Interviewer: The target is an HTH arsR-type domain-containing protein from bacteria: MNLLKINKVLANQTRLDILKWLKNPEKNFPPHQDIKHFDFGVCVNNIRDKSGLSQSTISLYMSTMENVKLVILTRVGKWSYYKRNEETIANYLAEISKQLI

The starting antibody Fv, numbered sequentially along each chain, is: VH: EVQLVESGGGLVQPGGSLRLSCAASGFKPIVSSTNWVRQAPGKGLEWVGEILSEGKTQTTHYAESVKGRFTISRDDSKNSLYLQMNSLKTEDTAVYYCARDVYEYTSPTGTYVSEFPWGQGTTVTVSS VL: DIVMTQTPLSLSVTPGQPASISCKSSQSVLDDMGFALLNWVLQKPGQSPQRLIYEASNRDSGVPDRFSGSGSGTDFTLKISRVEAEDVGVYYCMQYSDPSTFGQGTKLEIK

The predicted pose of the binder on its target:
Amino acid sequence: MNLLKINKVLANQTRLDILKWLKNPEKNFPPHQDIKHFDFGVCVNNIRDKSGLSQSTISLYMSTMENVKLVILTRVGKWSYYKRNEETIANYLAEISKQLI
Amino acid sequence: EVQLVESGGGLVQPGGSLRLSCAASGFKPIVSSTNWVRQAPGKGLEWVGEILSEGKTQTTHYAESVKGRFTISRDDSKNSLYLQMNSLKTEDTAVYYCARDVYEYTSPTGTYVSEFPWGQGTTVTVSS
Amino acid sequence: DIVMTQTPLSLSVTPGQPASISCKSSQSVLDDMGFALLNWVLQKPGQSPQRLIYEASNRDSGVPDRFSGSGSGTDFTLKISRVEAEDVGVYYCMQYSDPSTFGQGTKLEIK
Repeated sequence: MNLLKINKVLANQTRLDILKWLKNPEKNFPPHQDIKHFDFGVCVNNIRDKSGLSQSTISLYMSTMENVKLVILTRVGKWSYYKRNEETIANYLAEISKQLI
Repeated sequence: EVQLVESGGGLVQPGGSLRLSCAASGFKPIVSSTNWVRQAPGKGLEWVGEILSEGKTQTTHYAESVKGRFTISRDDSKNSLYLQMNSLKTEDTAVYYCARDVYEYTSPTGTYVSEFPWGQGTTVTVSS
Repeated sequence: DIVMTQTPLSLSVTPGQPASISCKSSQSVLDDMGFALLNWVLQKPGQSPQRLIYEASNRDSGVPDRFSGSGSGTDFTLKISRVEAEDVGVYYCMQYSDPSTFGQGTKLEIK
């Protein structure tokens, strides 16, 4: 795990906010009538709309978080869905604790 | 193992109308789109149109050759899609297929499976 | 509409030999996230079509690994590493940006 690389990615309030929103997708994003679950996470267009960012900025941010495995991408047709990578987040928190405590 | 069955084909005169149905059965995976594709006798495949399954919004797109004459709709209560064909021309004579872009998990481990089932087709003949 | 051009239009292959089919689009088929919106579709004689490849390089469930797709932007290739008798049929590339379009097809035969 590259701890410094993850720290640099998390050093952005909007990327932190996206991770918080993805923790409770049913609370933070529009209801979906056809999909009863968020197994794939949230479509990038809904994340863009909630963040207020441009398409190019949100695409960069989601790619940046995925590159360090903080989120997981699933392609469903031509739509990009993102969810939290709970394993990476748990390992990151454990490593931070080990090094700083 | 989503199964698609088209129906409603038949013989119709130029200027007439038909409504095709695409019924789905089996397990209900995540459907990202449903497409209508046709094949004129002895010809290649031609995309007709699609309906996207994203949220409550029904977004449709059509080939230029059918725009304004064909309308795709869905009825979620019957797990069915429809192709309403108006102002039919002899050039619309074809086998019509429906096909779905679907995704599902196949196990508790979260194994991801992408599929694109096609129906067997329904024949539309437009002639005088 | 994006025009899809396939080459060759017909291909005759000895069983066990490789085959390669080219598909060129009149403009980029990348989406805003940089994914190539390209399918490869096979229609065997007397059958409904079946998708082999999506997003230019991803095999559908149950498709043998002798089929592979590659390319990006406007130039795409389907390869069959070792042609078998059941591979006979017409192969289409299809771009699925809006609106979708098919190539004209490539007929693969066994000689």

Designer: All structures and outcomes here are computed predictions, not experimental measurements.

Interviewer: What does VL Asp31Asn, in CDR-L1, do?

Designer: Predicted affinity falls sharply against the starting design, our reference. VL Asp31 forms a salt bridge with target Arg75. Asparagine has a similar shape but is neutral, so the charge probably matters, though the variant has no reliable pose to inspect.

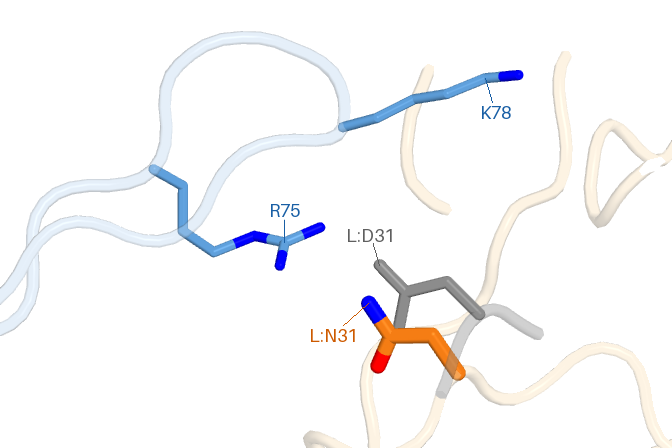
VL Asp31Asn near target Arg75 and Lys78, with the old side chain gray, the new one orange and target residues blue. Each close-up shows one of several predicted models, with close polar atoms joined by dashes; the text counts only contacts that most of the models share.

Interviewer: And VL Glu55Asp, in CDR-L2?

Designer: Predicted binding is reduced. VL Glu55 rests against the same target Arg75 and pairs with its charge. The new pose is uncertain, but aspartate is one carbon shorter, suggesting that the acid also needs reach.

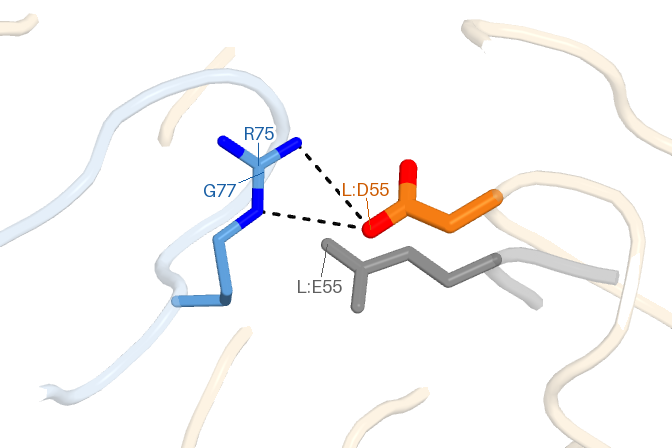
VL Glu55Asp beside target Arg75 and Gly77.

Interviewer: What about VL Met33Trp, in CDR-L1?

Designer: It is predicted to be neutral, so the reference stays. Methionine touches target Ser59 and Tyr82. Tryptophan keeps Ser59, adds Val44 and Ser80, and hydrogen-bonds to Tyr82, while VL Asp32 loses target Gln55. The ring fits, but gains and losses may cancel.

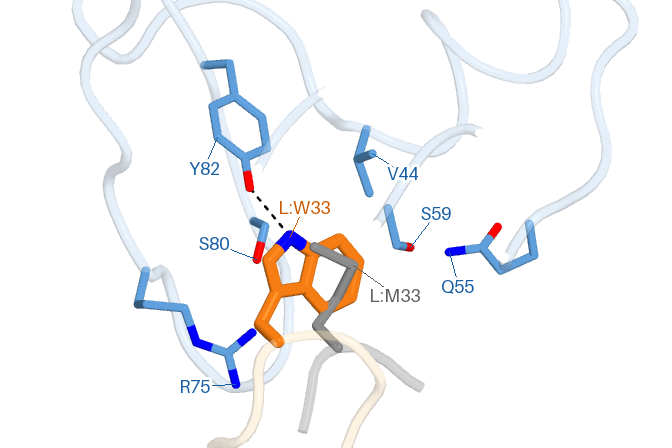
VL Met33Trp among target Val44, Ser59, Ser80 and Tyr82.

Interviewer: How does VL Phe35Glu fare in that loop?

Designer: Predicted affinity is much lower. The phenylalanine lies against target Leu73 and Arg75, and the variant cannot be placed with confidence. An acid near arginine might seem attractive, but this spot apparently needs the ring's broad nonpolar surface.

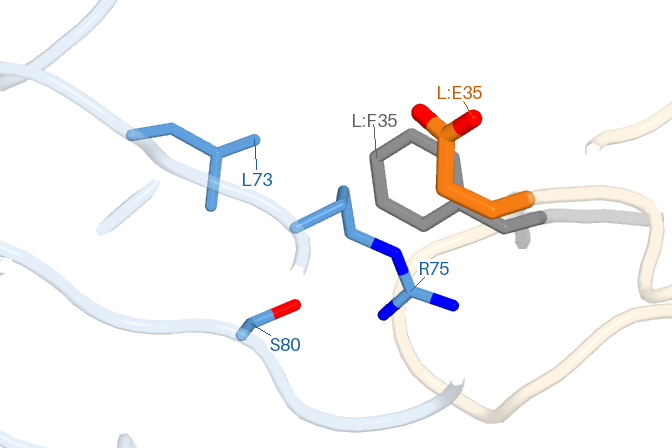
VL Phe35Glu, overlaid on the reference pose, with target Leu73, Arg75 and Ser80.

Interviewer: Back in CDR-L2, what about VL Glu55Arg?

Designer: That is computed to be unfavorable. A salt-bridge partner of target Arg75 becomes a like charge. Repulsion is plausible, although no dependable pose shows it, and the reference keeps glutamate.

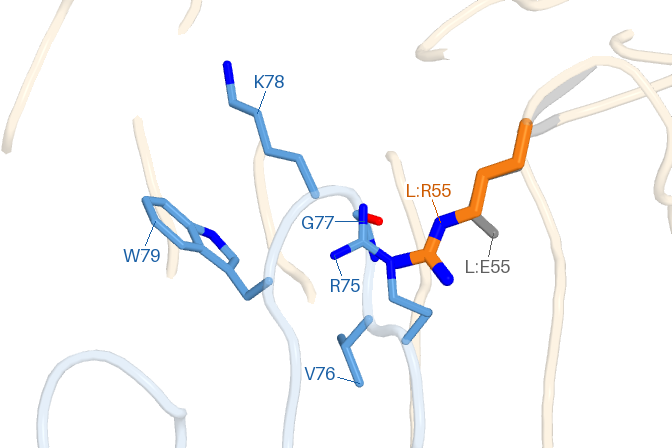
VL Glu55Arg, overlaid on the reference pose, near target Arg75, Val76 and Lys78.

Interviewer: What happens with VH Asp101Met, in CDR-H3?

Designer: Predicted affinity falls. The aspartate only grazes target Gly77, and the variant's pose is unresolved, so the contacts do not explain this result.

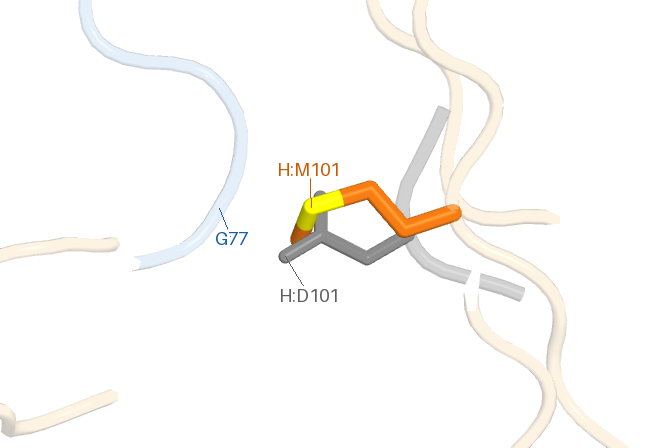
VH Asp101Met, overlaid on the reference pose, beside target Gly77.

Interviewer: Suppose VH Ile30Leu in CDR-H1, VH Leu52Arg in CDR-H2 and VH Tyr103Ile in CDR-H3 come with VL Met33Leu?

Designer: Predicted binding is essentially unchanged, and none is kept. VH Leu30 preserves contact with target Ile35 and Phe40. VH Arg52 still meets target Trp79 but brings positive charge near Lys78, which loses its bridge to VL Asp98. VH Ile103 retains target Val76 while giving up Phe40, Arg75 and Gly77, and VL Leu33 loses target Tyr82. Why these losses cost so little is unclear.

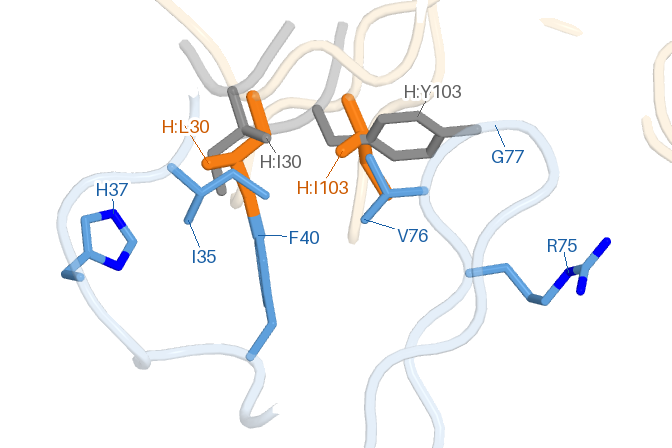
VH Tyr103Ile and VH Ile30Leu with target Ile35, Phe40, Arg75, Val76 and Gly77.

Interviewer: And VL Asp32Met, in CDR-L1?

Designer: Predicted affinity rises, and this variant becomes the reference. Aspartate touches target Gln55, whereas methionine also reaches Val44, so a longer, nonpolar side chain probably covers that hydrophobic spot better. Elsewhere, VL Tyr96 gains packing against target Lys78, and VH Tyr112 loses target Thr74.

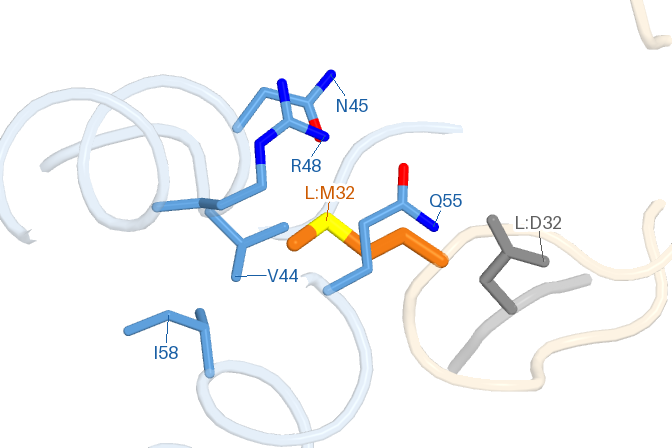
VL Asp32Met among target Val44, Gln55 and Ile58.

Interviewer: What about VH Val31Asp in CDR-H1, VH Tyr112Val in CDR-H3, VL Met32Asp, and VL Tyr96Pro in CDR-L3?

Designer: The set is predicted to be strongly deleterious, with no trustworthy pose. It undoes the methionine swap and removes the rings that meet target Phe40 and Lys78. Lost packing is a likely cause, but no single swap can be blamed.

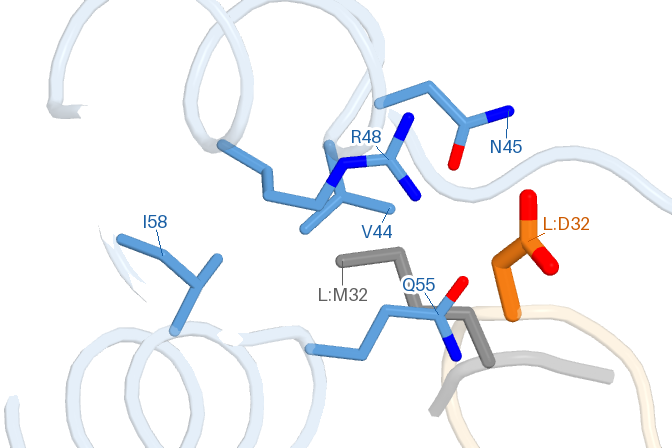
VL Met32Asp, overlaid on the reference pose, near target Val44 and Gln55.

Interviewer: How about VH Ile30Tyr, Val31Tyr, Gly55Pro and Tyr112Trp, spanning the VH loops?

Designer: Predicted affinity is much higher, and all four enter the reference. VH Tyr30 keeps target Phe40 and adds His37, while VH Tyr31 only brushes target Gln33 and Val76. In CDR-H2, VH Pro55 sits against target His32 and Gln33, where the previous reference's glycine has no steady contact. VH Trp112 extends from target Phe40 to Thr74 and Val76. The unchanged VH Ser32 also gains target Gly77 and Trp79, plus a hydrogen bond to the Lys78 backbone. Larger rings and a stiffer loop may improve the fit, but the credit belongs to the group.

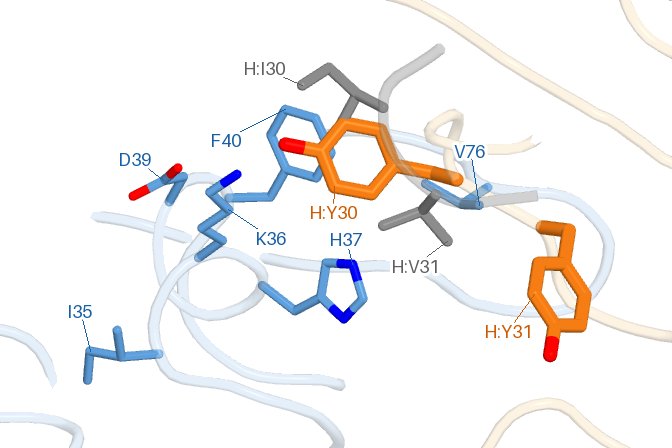
VH Ile30Tyr and VH Val31Tyr with target His37, Phe40 and Val76.

Interviewer: What does VH Lys56Tyr do in CDR-H2?

Designer: It lowers predicted affinity. Lysine has no stable contact, while tyrosine hydrogen-bonds to target Asn45 and leans on Trp79. Its neighbors gain some contacts too, but VH Ser32 and VH Leu52 lose target Trp79, and VH Pro55 loses target His32. The new ring may be displacing more useful interactions.

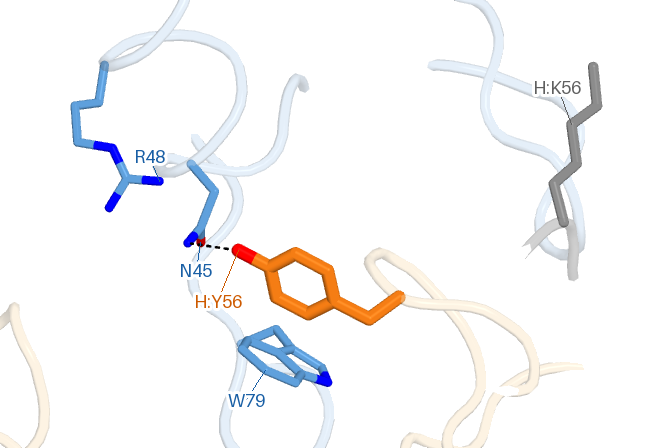
VH Lys56Tyr near target Asn45 and Trp79, with the reference overlaid on the new pose.

Interviewer: And VH Ser53Glu, in the same loop?

Designer: Predicted binding is greatly reduced. Serine hydrogen-bonds to target Gln33, but glutamate finds no lasting partner. The pose shifts, separating VH Ser32 from target Lys78 and Trp79, and VH Pro55 from target His32. A long, charged side chain seems poorly suited here.

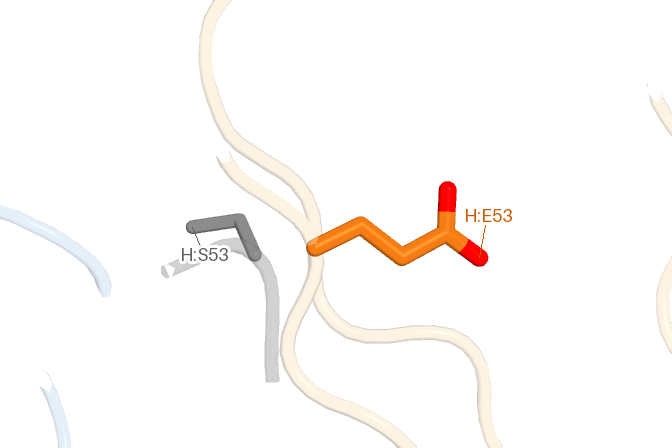
VH Ser53Glu, with the reference overlaid on the new pose and no target residue close enough to draw.

Interviewer: What comes of VH Tyr30Arg, Glu54Thr and Lys56Pro together with VL Glu55Ala?

Designer: They are computed to be highly unfavorable. VH Arg30 gives up target His37 and Phe40, and VL Ala55 cannot bridge to target Arg75. In a shifted pose, VH Thr54 in CDR-H2 picks up target Asp34 and Ile35, and CDR-H3 gains backbone hydrogen bonds, but VH Ser32 loses its contacts and VH Pro56 makes no steady ones. The additions apparently cannot replace what is lost.

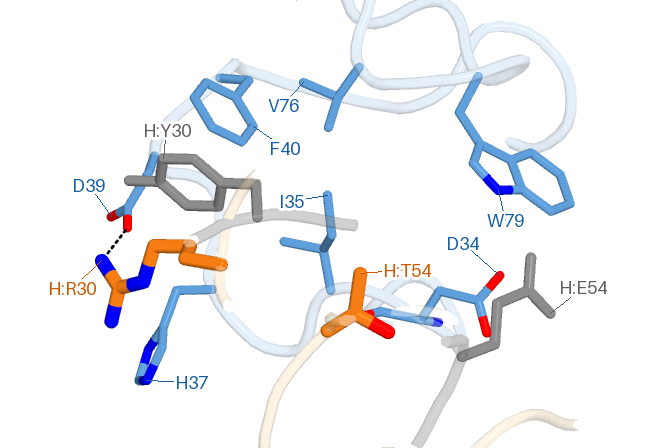
VH Tyr30Arg and VH Glu54Thr with target Asp34, Ile35, His37 and Phe40.

Interviewer: And VH Tyr30Phe, Ser32His and Ser53Leu, with VL Leu30Glu in CDR-L1?

Designer: Predicted affinity falls steeply. VH Phe30 trades target His37 and Phe40 for Ile35. VH His32 keeps its packing but loses the hydrogen bond to target Lys78, and VH Leu53 touches target Asp34 instead of bonding to Gln33. VL position 30 has no steady contact either way. The missing serine hydrogen bonds may contribute, though this variant does not isolate them.

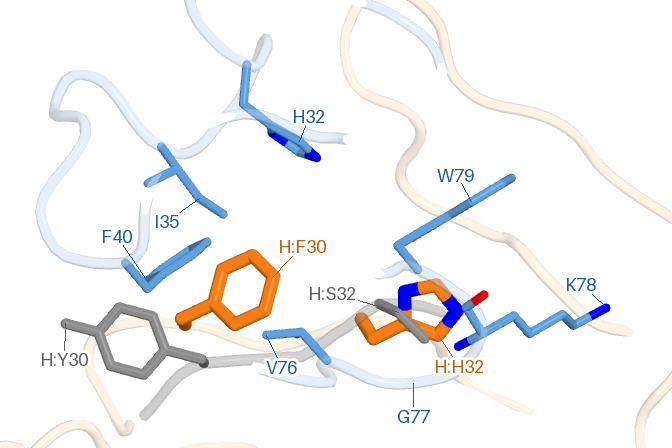
VH Ser32His and VH Tyr30Phe with target Ile35, Phe40, Gly77, Lys78 and Trp79.

Interviewer: How do VH Pro55Tyr and Trp112Asp fare with VL Met33Trp and Tyr96Trp?

Designer: Predicted binding is severely reduced, and the pose is uncertain. An acid replaces the ring covering target Phe40, Thr74 and Val76, plausibly a poor match for that largely nonpolar patch. The partners of target His32, Tyr82 and Lys78 change too, so the cause cannot be singled out. VL Met33Trp alone is predicted to be neutral, but that is in the starting design.

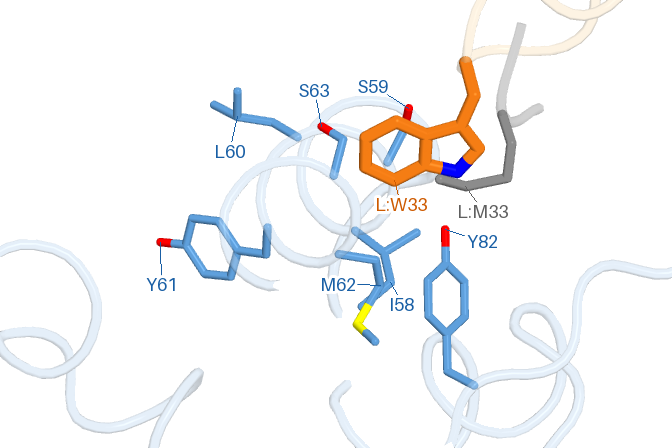
VL Met33Trp, overlaid on the reference pose, near target Ser59, Met62 and Tyr82.

Interviewer: What about VH Ser32Asp, Leu52Asn and Tyr103Leu with VL Phe35Pro?

Designer: This variant is predicted to be very deleterious, so the reference stands. The original side chains line target Leu73 and the stretch from Arg75 to Trp79. No credible pose emerges, but lost packing is a reasonable guess, consistent with the earlier removal of VL Phe35.

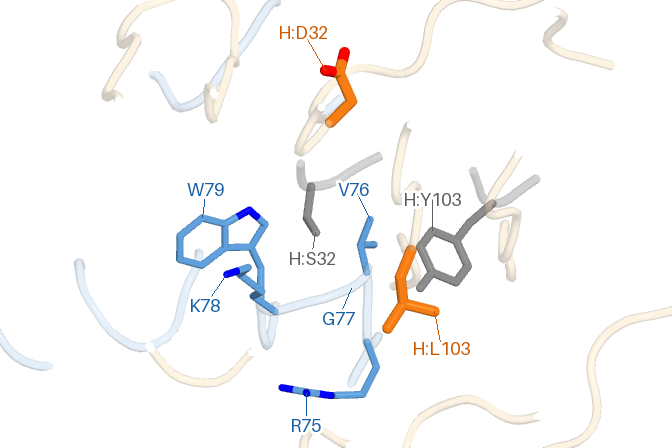
VH Tyr103Leu and VH Ser32Asp, overlaid on the reference pose, along target Arg75 to Trp79.

Interviewer: Which design is best overall?

Designer: The one carrying VL Asp32Met with VH Ile30Tyr, Val31Tyr, Gly55Pro and Tyr112Trp. Its predicted affinity is far higher than the starting design's, and its interface is modelled with confidence: VH: EVQLVESGGGLVQPGGSLRLSCAASGFKPYYSSTNWVRQAPGKGLEWVGEILSEPKTQTTHYAESVKGRFTISRDDSKNSLYLQMNSLKTEDTAVYYCARDVYEYTSPTGTWVSEFPWGQGTTVTVSS VL: DIVMTQTPLSLSVTPGQPASISCKSSQSVLDMMGFALLNWVLQKPGQSPQRLIYEASNRDSGVPDRFSGSGSGTDFTLKISRVEAEDVGVYYCMQYSDPSTFGQGTKLEIK

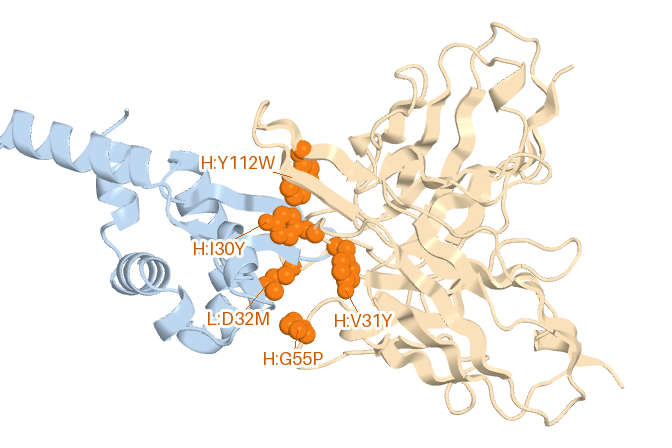
The final complex, with the target pale blue, the binder pale orange and side chains that differ from the start as orange spheres.

Interviewer: So what does this target want from a binder?

Designer: The predictions favor acids facing its basic residues. Target Arg75 pairs with VL Asp31 and VL Glu55, where charge and reach both seem to count. Target Lys78 pairs with VH Glu50 and VL Asp98, though neither is swapped directly.

Around these, they favor nonpolar packing: VL Phe35 on target Leu73 and Arg75, and VL Met32 on target Val44, with more latitude at VL position 33. As a group, they favor VH Tyr30 and VH Trp112 around target Phe40, VH Pro55 by target His32, and the lightly engaged VH Tyr31. Small hydrogen-bonding serines appear to suit VH positions 32 and 53.

They disfavor neutralizing, shortening or reversing the acids at target Arg75, replacing packed rings with charges, putting methionine in place of VH Asp101, and adding CDR-H2 bulk that disturbs existing contacts with target Trp79.